Student: What is the target, and where does the binder sit?

Tutor: It is a signal transduction histidine kinase from Ilyonectria, possibly just one domain. The site is a mostly helical surface, with nonpolar patches among polar and charged side chains.

Student: Here is the target sequence: MRPDENKLGPIRAAGHAINVDTFAQILQMDDTPEHEFSGAIVFDFLAQTEQSFQSLNRYLEESDLHSLASLGSFMKGSGEMLGLMKFQESCKQLERYGNQLDDDDVSKLDEEFCLDQIRELSGRLKTDFAEVEGPLRAYYSQFRWQGDH

And here is the starting minibinder, 94 residues long: NKKEKKDLKRYFDIFKQLFKQFLWQIRQIKEEAKNGEDDEEAEEEIKKIKRRIRKFAKKFDKFLKRRAKEGGDEELKELIRELIEELEEEMEEV

Here is the predicted structure of the unmutated complex.
């Protein structure tokens, strides 16, 4: 079902962080005007990302680069699917530092350097998430979506 | 209907990404339970995730069959069934 162009304003207003065409592909999978299917995907992403930030903090405390790389890869996949350009790029950096790789994806980086970079990156991850969370919630607030409290 | 098959492949890729994300969650729960004592709590969490996956798979199957014009494309219906079966097998393995 094609999305209503008149309702995409919140997403277009966040065009610096959300690729509207990519996000609209998820909306086309809906079979109801309330966007039940895409809404379930998006709200699951929002809840899971909050939980992932808690895991990020724990893995940093444990100096667990392997788990940090896995978390980065997981969140990157979520961002790519929904078209979250800035968020997915920050998740890619998390994955790279967790793998102790430089930006050439070959050169090894020091463990403590990577942990320090991830600590700084965690703030940017949260900012990037906030930039998309608001617009995404605003989009679904225009419909009778049951997850709205 | 060559364009419709291209679009359906894109939607298959989206569903595969969703499935990978649910499997990742199950793996994390199992890793944490391996280091902890509460296997029963982990199994209940995994059951909840598997129910959610099956719910998405049902909606996805309905969507794909609608797009494949159910009466006219039995080959695509078979492909959809095979992918759903493959997903169920992978869920039972985790």
């Amino acid at each position: 079902m094609r999305p209503d162009e008149n309702k995409l304003g919140p997403i277009r207003a966040a065009g610096h962080a959300i690729n509207v065409d990519t996000f609209a592909q998820i909306l086309q999978m809906d079979d109801t005007p309330e966007h039940e299917f895409s809404g379930a995907i998006v709200f699951d992403f929002l809840a899971q990302t909050e939980q992932s930030f808690q895991s990020l903090n724990r893995y940093l405390e444990e100096s667990d680069l392997h788990s940090l790389a896995s978390l980065g890869s997981f969140m990157k996949g979520s961002g790519e699917m929904l078209g979250l350009m800035k968020f997915q790029e920050s998740c890619k950096q998390l994955e790279r530092y967790g793998n102790q790789l430089d930006d050439d994806d070959v050169s090894k980086l020091d463990e403590e350097f990577c942990l320090d970079q991830i600590r700084e990156l965690s703030g940017r991850l949260k900012t990037d998430f906030a930039e998309v969370e608001g617009p995404l919630r605003a989009y679904y607030s225009q419909f009778r979506w049951q997850g709205d409290h | 209907n060559k364009k419709e098959k291209k679009d359906l492949k894109r939607y298959f890729d989206i569903f595969k990404q969703l499935f990978k994300q649910f499997l990742w969650q199950i793996r994390q729960i199992k890793e944490e339970a391996k280091n902890g004592e509460d296997d029963e709590e982990a199994e209940e969490e995994i059951k909840k995730i598997k129910r959610r996956i099956r719910k998405f798979a049902k909606k996805f199957d309905k969507f794909l069959k609608r797009r494949a014009k159910e009466g006219g494309d039995e080959e695509l219906k078979e492909l959809i069934r095979e992918l759903i079966e493959e997903l169920e097998e992978e869920m039972e393995e985790v």

Tutor: Its first two helices face the target. All structures and binding effects here are predictions and may be mistaken. Each round is compared with the parent sequence, the best design so far.

Student: What do the binder mutations Arg10→His, Gln25→Phe and Lys62→Gly do?

Tutor: Predicted binding is reduced. His10 keeps the hydrogen bond to target Gln25, but Phe25 touches target Gln48 without reaching Phe74, and Gly62 gives up the salt bridge to target Asp31. Either loss could matter.

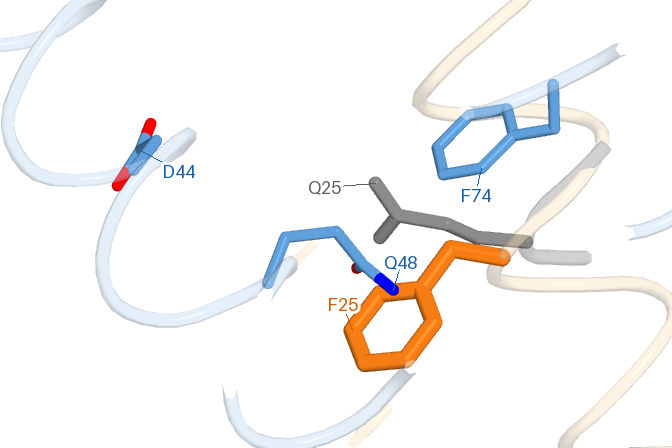
Binder Gln25→Phe near target Asp44, Gln48 and Phe74, with the old side chain gray, the new one orange and target residues blue. In every panel, a dashed line is a polar contact in that particular model; the text counts only contacts that most of the models share.

Student: And Tyr11→Gly with Phe63→Tyr?

Tutor: Predicted binding is essentially unchanged, and the parent sequence stays. Gly11 loses the hydrogen bond to target Gln28 and only grazes Met29, while Tyr63 still rests on that methionine. The ring at 11 seems dispensable.

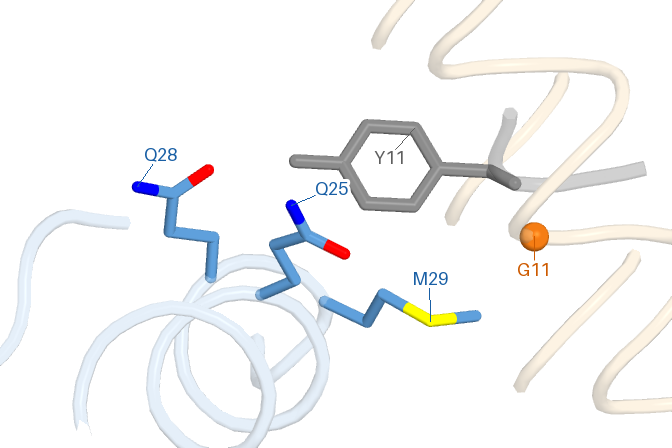
Binder Tyr11→Gly near target Gln25, Gln28 and Met29.

Student: What about Tyr11→Lys and Phe56→Tyr?

Tutor: The pair is predicted to improve binding, and both carry forward. Flexible Lys11 hydrogen-bonds to target Gln25 as well as Gln28. Tyr56 keeps the ring's contacts with target Phe37, Ala40 and Ile41, and its hydroxyl reaches Asp44. Binder Arg10 also gains a bond to target Thr22. Both mutations plausibly add polar bonds without sacrificing packing.

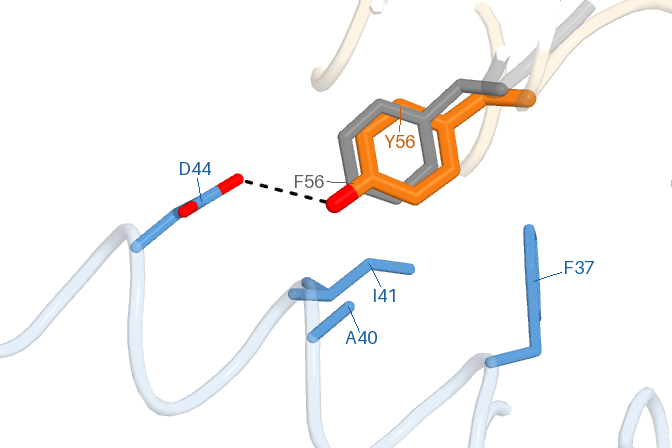
Binder Phe56→Tyr near target Phe37, Ala40, Ile41 and Asp44.

Student: How do Arg10→Lys and Phe63→Ala fare?

Tutor: Predicted binding is greatly reduced. Lys10 lets go of target Thr22 and Gln25, and alanine is too short to cover target Met29. Binder Lys11 and Trp24 lose hydrogen bonds too. The round cannot separate the mutations' effects.

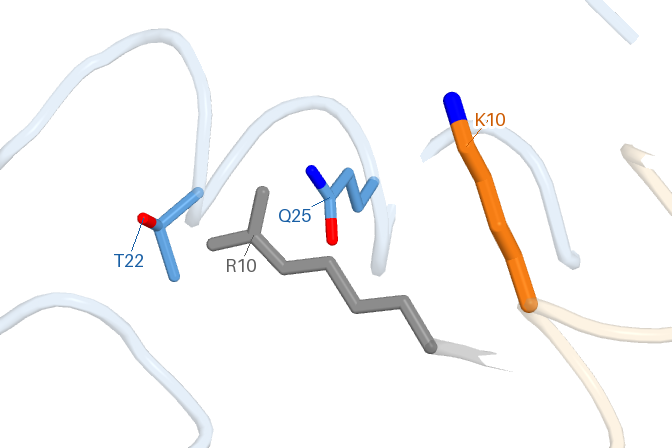
Binder Arg10→Lys near target Thr22 and Gln25.

Student: Suppose we take Ile14→Thr and Leu18→Phe.

Tutor: They are predicted to impair binding. Thr14 still meets target Ile26, Met29 and Met81, but puts a hydroxyl among these oily residues. Phe18 trades target Met81 for Ala40, and binder Tyr56 leaves target Ile41. Despite new contacts elsewhere, the central packing probably suffers.

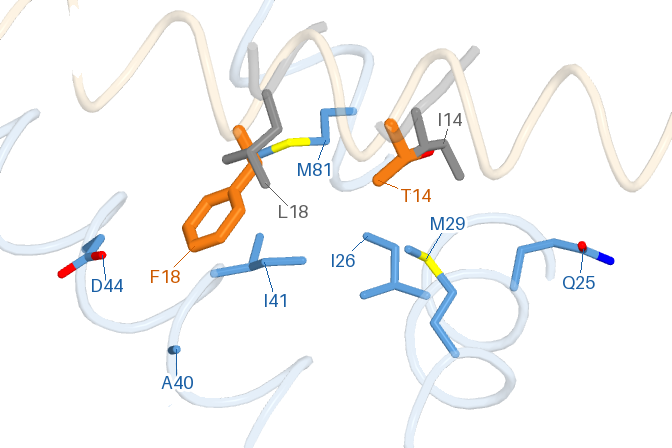
Binder Ile14→Thr and Leu18→Phe near target Ile26, Met29, Ala40, Ile41 and Met81.

Student: What happens with Arg10→Ile and Phe60→Met?

Tutor: Predicted binding is reduced. Ile10 touches target Gln25 but cannot hydrogen-bond to Thr22. Met60 only brushes target Met29, and binder Phe63 loses its hold there too, suggesting that this methionine is better covered by rings.

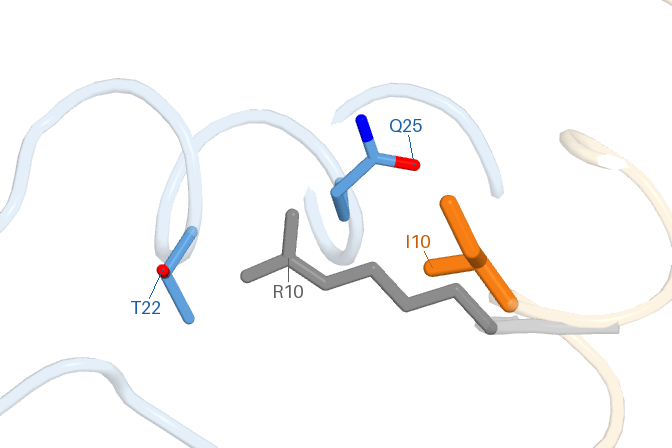
Binder Arg10→Ile near target Thr22 and Gln25.

Student: And Leu18→Trp with Lys62→Asp?

Tutor: These are predicted to impair binding severely. Trp18 bonds to target Asp44 but leaves Met81, and binder Tyr56 again loses target Ile41, as though large rings at 18 crowd it. Asp62 replaces the salt bridge to target Asp31 with a like charge, which may repel.

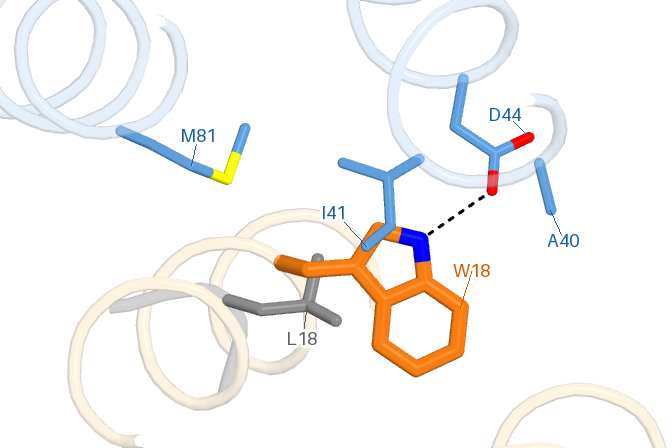
Binder Leu18→Trp near target Ala40, Ile41, Asp44 and Met81.

Student: What comes of Gln21→Asn and Lys59→Gly?

Tutor: Predicted binding is improved, and both join the parent sequence. The shorter Asn21 still lies against target Phe74 and bonds to Ser78. Gly59 loses a salt bridge to target Asp31 and most contact with Phe37. However, binder Gln25 regains target Phe74, and binder Glu32 pairs with target Arg58, so the helices may settle better.

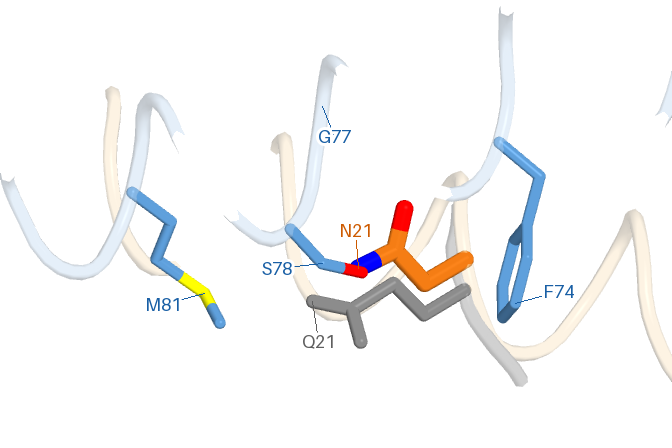
Binder Gln21→Asn near target Phe74, Gly77, Ser78 and Met81.

Student: How about Asn21→Asp and Glu90→Phe?

Tutor: This round is predicted to improve binding, so both are kept. Asp21 has the same partners, target Phe74 and Ser78, and its carboxylate may accept the serine's hydrogen bond more strongly. Position 90, in the third helix, has no lasting target contact either way. The contacts alone don't explain the gain.

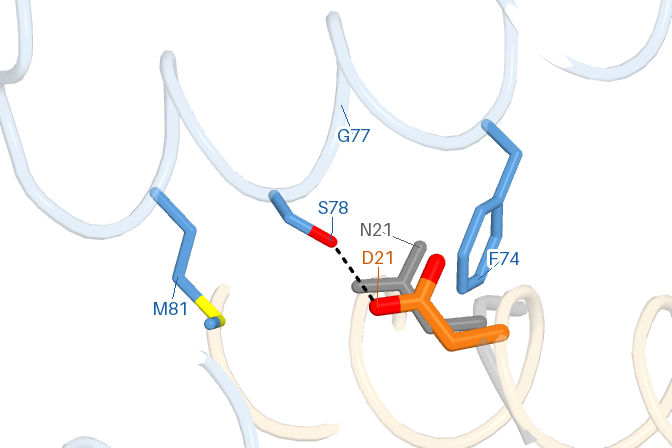
Binder Asn21→Asp near target Phe74, Gly77, Ser78 and Met81.

Student: What do Lys55→Ala, Phe63→Tyr and Arg66→Leu do?

Tutor: Predicted binding is sharply reduced. Leu66 cannot reproduce arginine's salt bridge to target Asp31 or its hydrogen bond to the Met29 backbone. That is the likeliest cause, since Lys55 only skimmed target Ala40, and Tyr63, tolerated earlier, stays on target Met29.

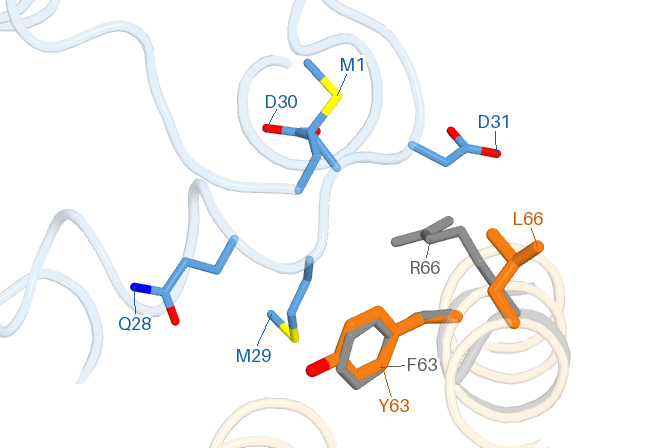
Binder Arg66→Leu and Phe63→Tyr near target Gln28, Met29, Asp30 and Asp31.

Student: And Lys6→Arg with Arg52→Lys?

Tutor: Predicted binding is reduced. Neither residue at 6 holds the target, and Lys52 preserves the salt bridge to target Asp44. Arginine's broader charged group might suit that aspartate better, but the contacts show no clear cause.

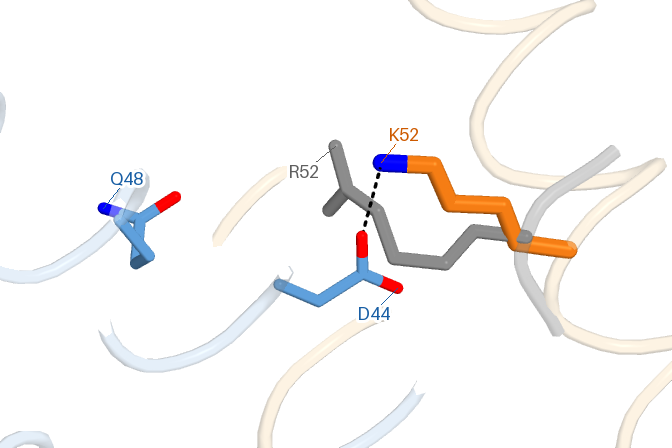
Binder Arg52→Lys near target Asp44 and Gln48.

Student: What about Leu18→Ile and Gln25→Leu?

Tutor: Together they are predicted to impair binding. Ile18 still touches target Ile41 and Met81, though its branching may fit less well. Leu25 keeps target Phe74 and swaps a hydrogen bond to Gln48 for packing. Binder Arg52 also loses its packing against target Asp44.

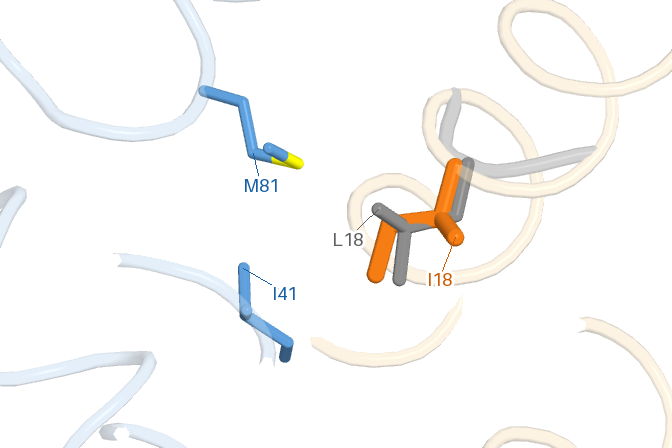
Binder Leu18→Ile near target Ile41 and Met81.

Student: How do Trp24→Leu and Phe63→Thr turn out?

Tutor: Predicted binding is greatly reduced, and no reliable placement emerges. In the parent sequence, Trp24 spreads over target Ser70, Leu71 and Phe74 and hydrogen-bonds to the serine, while Phe63 covers target Met29. Smaller residues presumably weaken both ends of the interface.

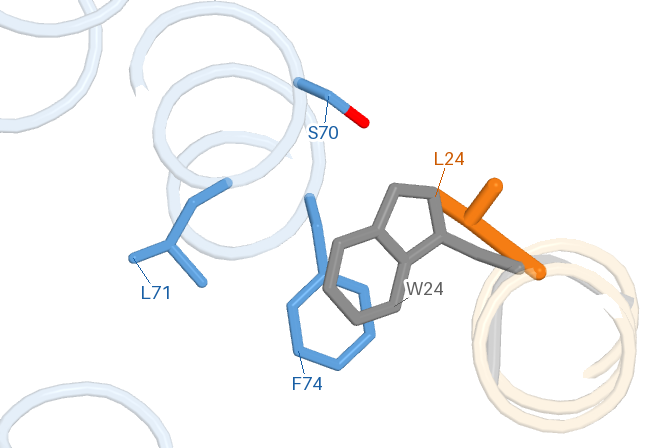
Binder Trp24→Leu, with the variant laid onto the earlier design's pose, near target Ser70, Leu71 and Phe74.

Student: Consider Lys11→Ala and Ile14→Lys.

Tutor: Predicted binding is about unchanged, so neither is adopted. Ala11 loses the bonds to target Gln25 and Gln28. Lys14 keeps isoleucine's packing partners, probably through its long carbon chain, and bonds to target Gln25 and the Met81 backbone, which may compensate.

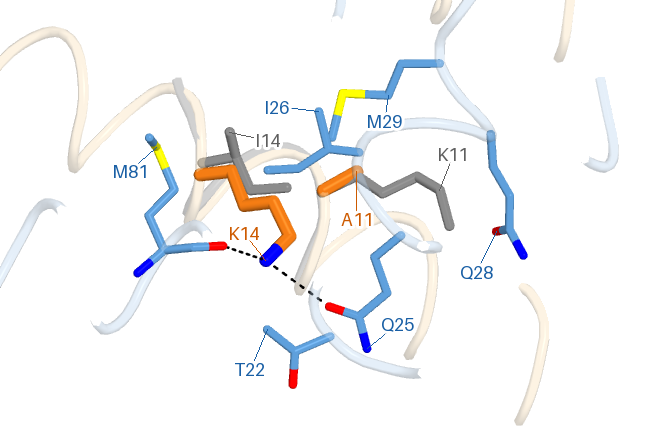
Binder Ile14→Lys and Lys11→Ala near target Gln25, Ile26, Gln28, Met29 and Met81.

Student: And Trp24→Asn with Phe60→Gln?

Tutor: They are predicted to impair binding heavily, leaving the binder's position uncertain. Small amides replace the rings that covered target Leu71, Phe74 and Met29, and likely offer too little nonpolar surface.

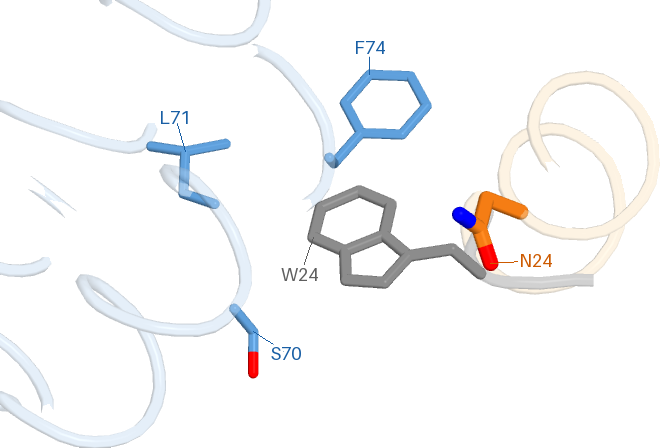
Binder Trp24→Asn near target Ser70, Leu71 and Phe74.

Student: What follows from Lys11→Glu, Asp21→Pro and Arg66→Asp?

Tutor: Predicted binding is drastically reduced, again without a trustworthy arrangement. Proline can distort the first helix and cannot replace the bond to target Ser78. Asp66 may repel target Asp31, and Glu11 removes the amine that bonded to target Gln25 and Gln28. Any of these could contribute.

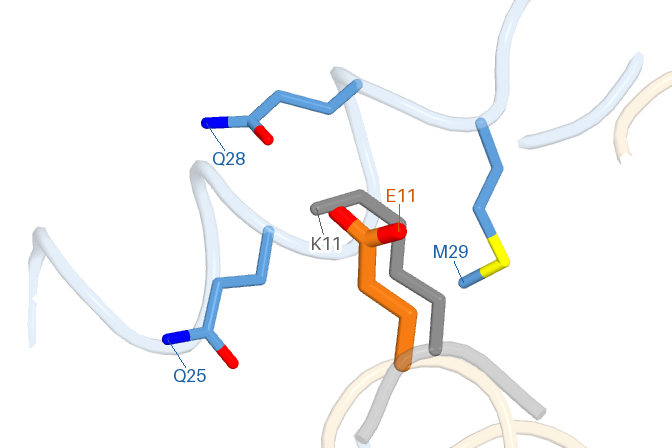
Binder Lys11→Glu near target Gln25, Gln28 and Met29.

Student: What about Arg10→Lys, Gln25→Leu and Asp39→Pro?

Tutor: Predicted binding is improved, and all three are kept. Leu25 lies against target Gln48 and Phe74, Lys10 hardly meets target Gln25, and binder Phe60 gains target Phe37. Pro39 has no steady target contact, but might stiffen the start of the second helix. Lys10 and Leu25 each appeared in a losing combination, so context seems to matter and no single mutation earns the credit.

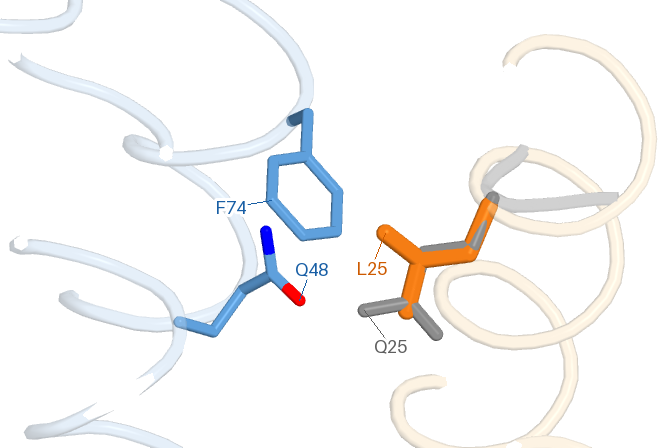
Binder Gln25→Leu near target Gln48 and Phe74.

Student: Which design comes out best?

Tutor: This latest one, with a confidently modelled interface and predicted binding greatly improved over the start. It carries Arg10→Lys, Tyr11→Lys, Gln21→Asp, Gln25→Leu, Asp39→Pro, Phe56→Tyr, Lys59→Gly and Glu90→Phe.

Its sequence is: NKKEKKDLKKKFDIFKQLFKDFLWLIRQIKEEAKNGEDPEEAEEEIKKIKRRIRKYAKGFDKFLKRRAKEGGDEELKELIRELIEELEEFMEEV

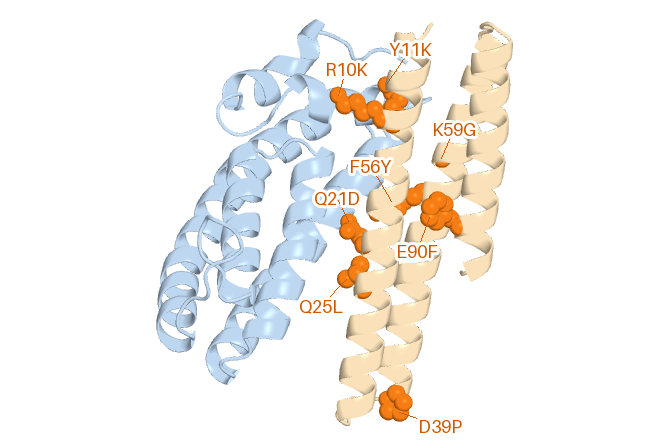
The final complex, with the target pale blue, the binder pale orange and side chains that differ from the start as orange spheres.

Student: So what does this target want from a binder?

Tutor: The predictions favor a nonpolar center with polar partners around it. On the binder, that means Trp24 against target Ser70, Leu71 and Phe74, rings at 60 and 63 over target Met29, and Tyr56 spanning target Ile41 and Asp44. Leucine suits 18, between target Ile41 and Met81, while 14 seems to need a substantial carbon chain.

Around these, they favor binder Asp21 for target Ser78, Lys11 for target Gln25 and Gln28, Arg52 for target Asp44, and positive side chains at 62 and 66 near target Asp31.

They argue against shrinking the rings at 24, 60 and 63, adding bulk at 18, putting proline at 21, or placing acids near target Asp31. Every round combines mutations, so these preferences remain inferences.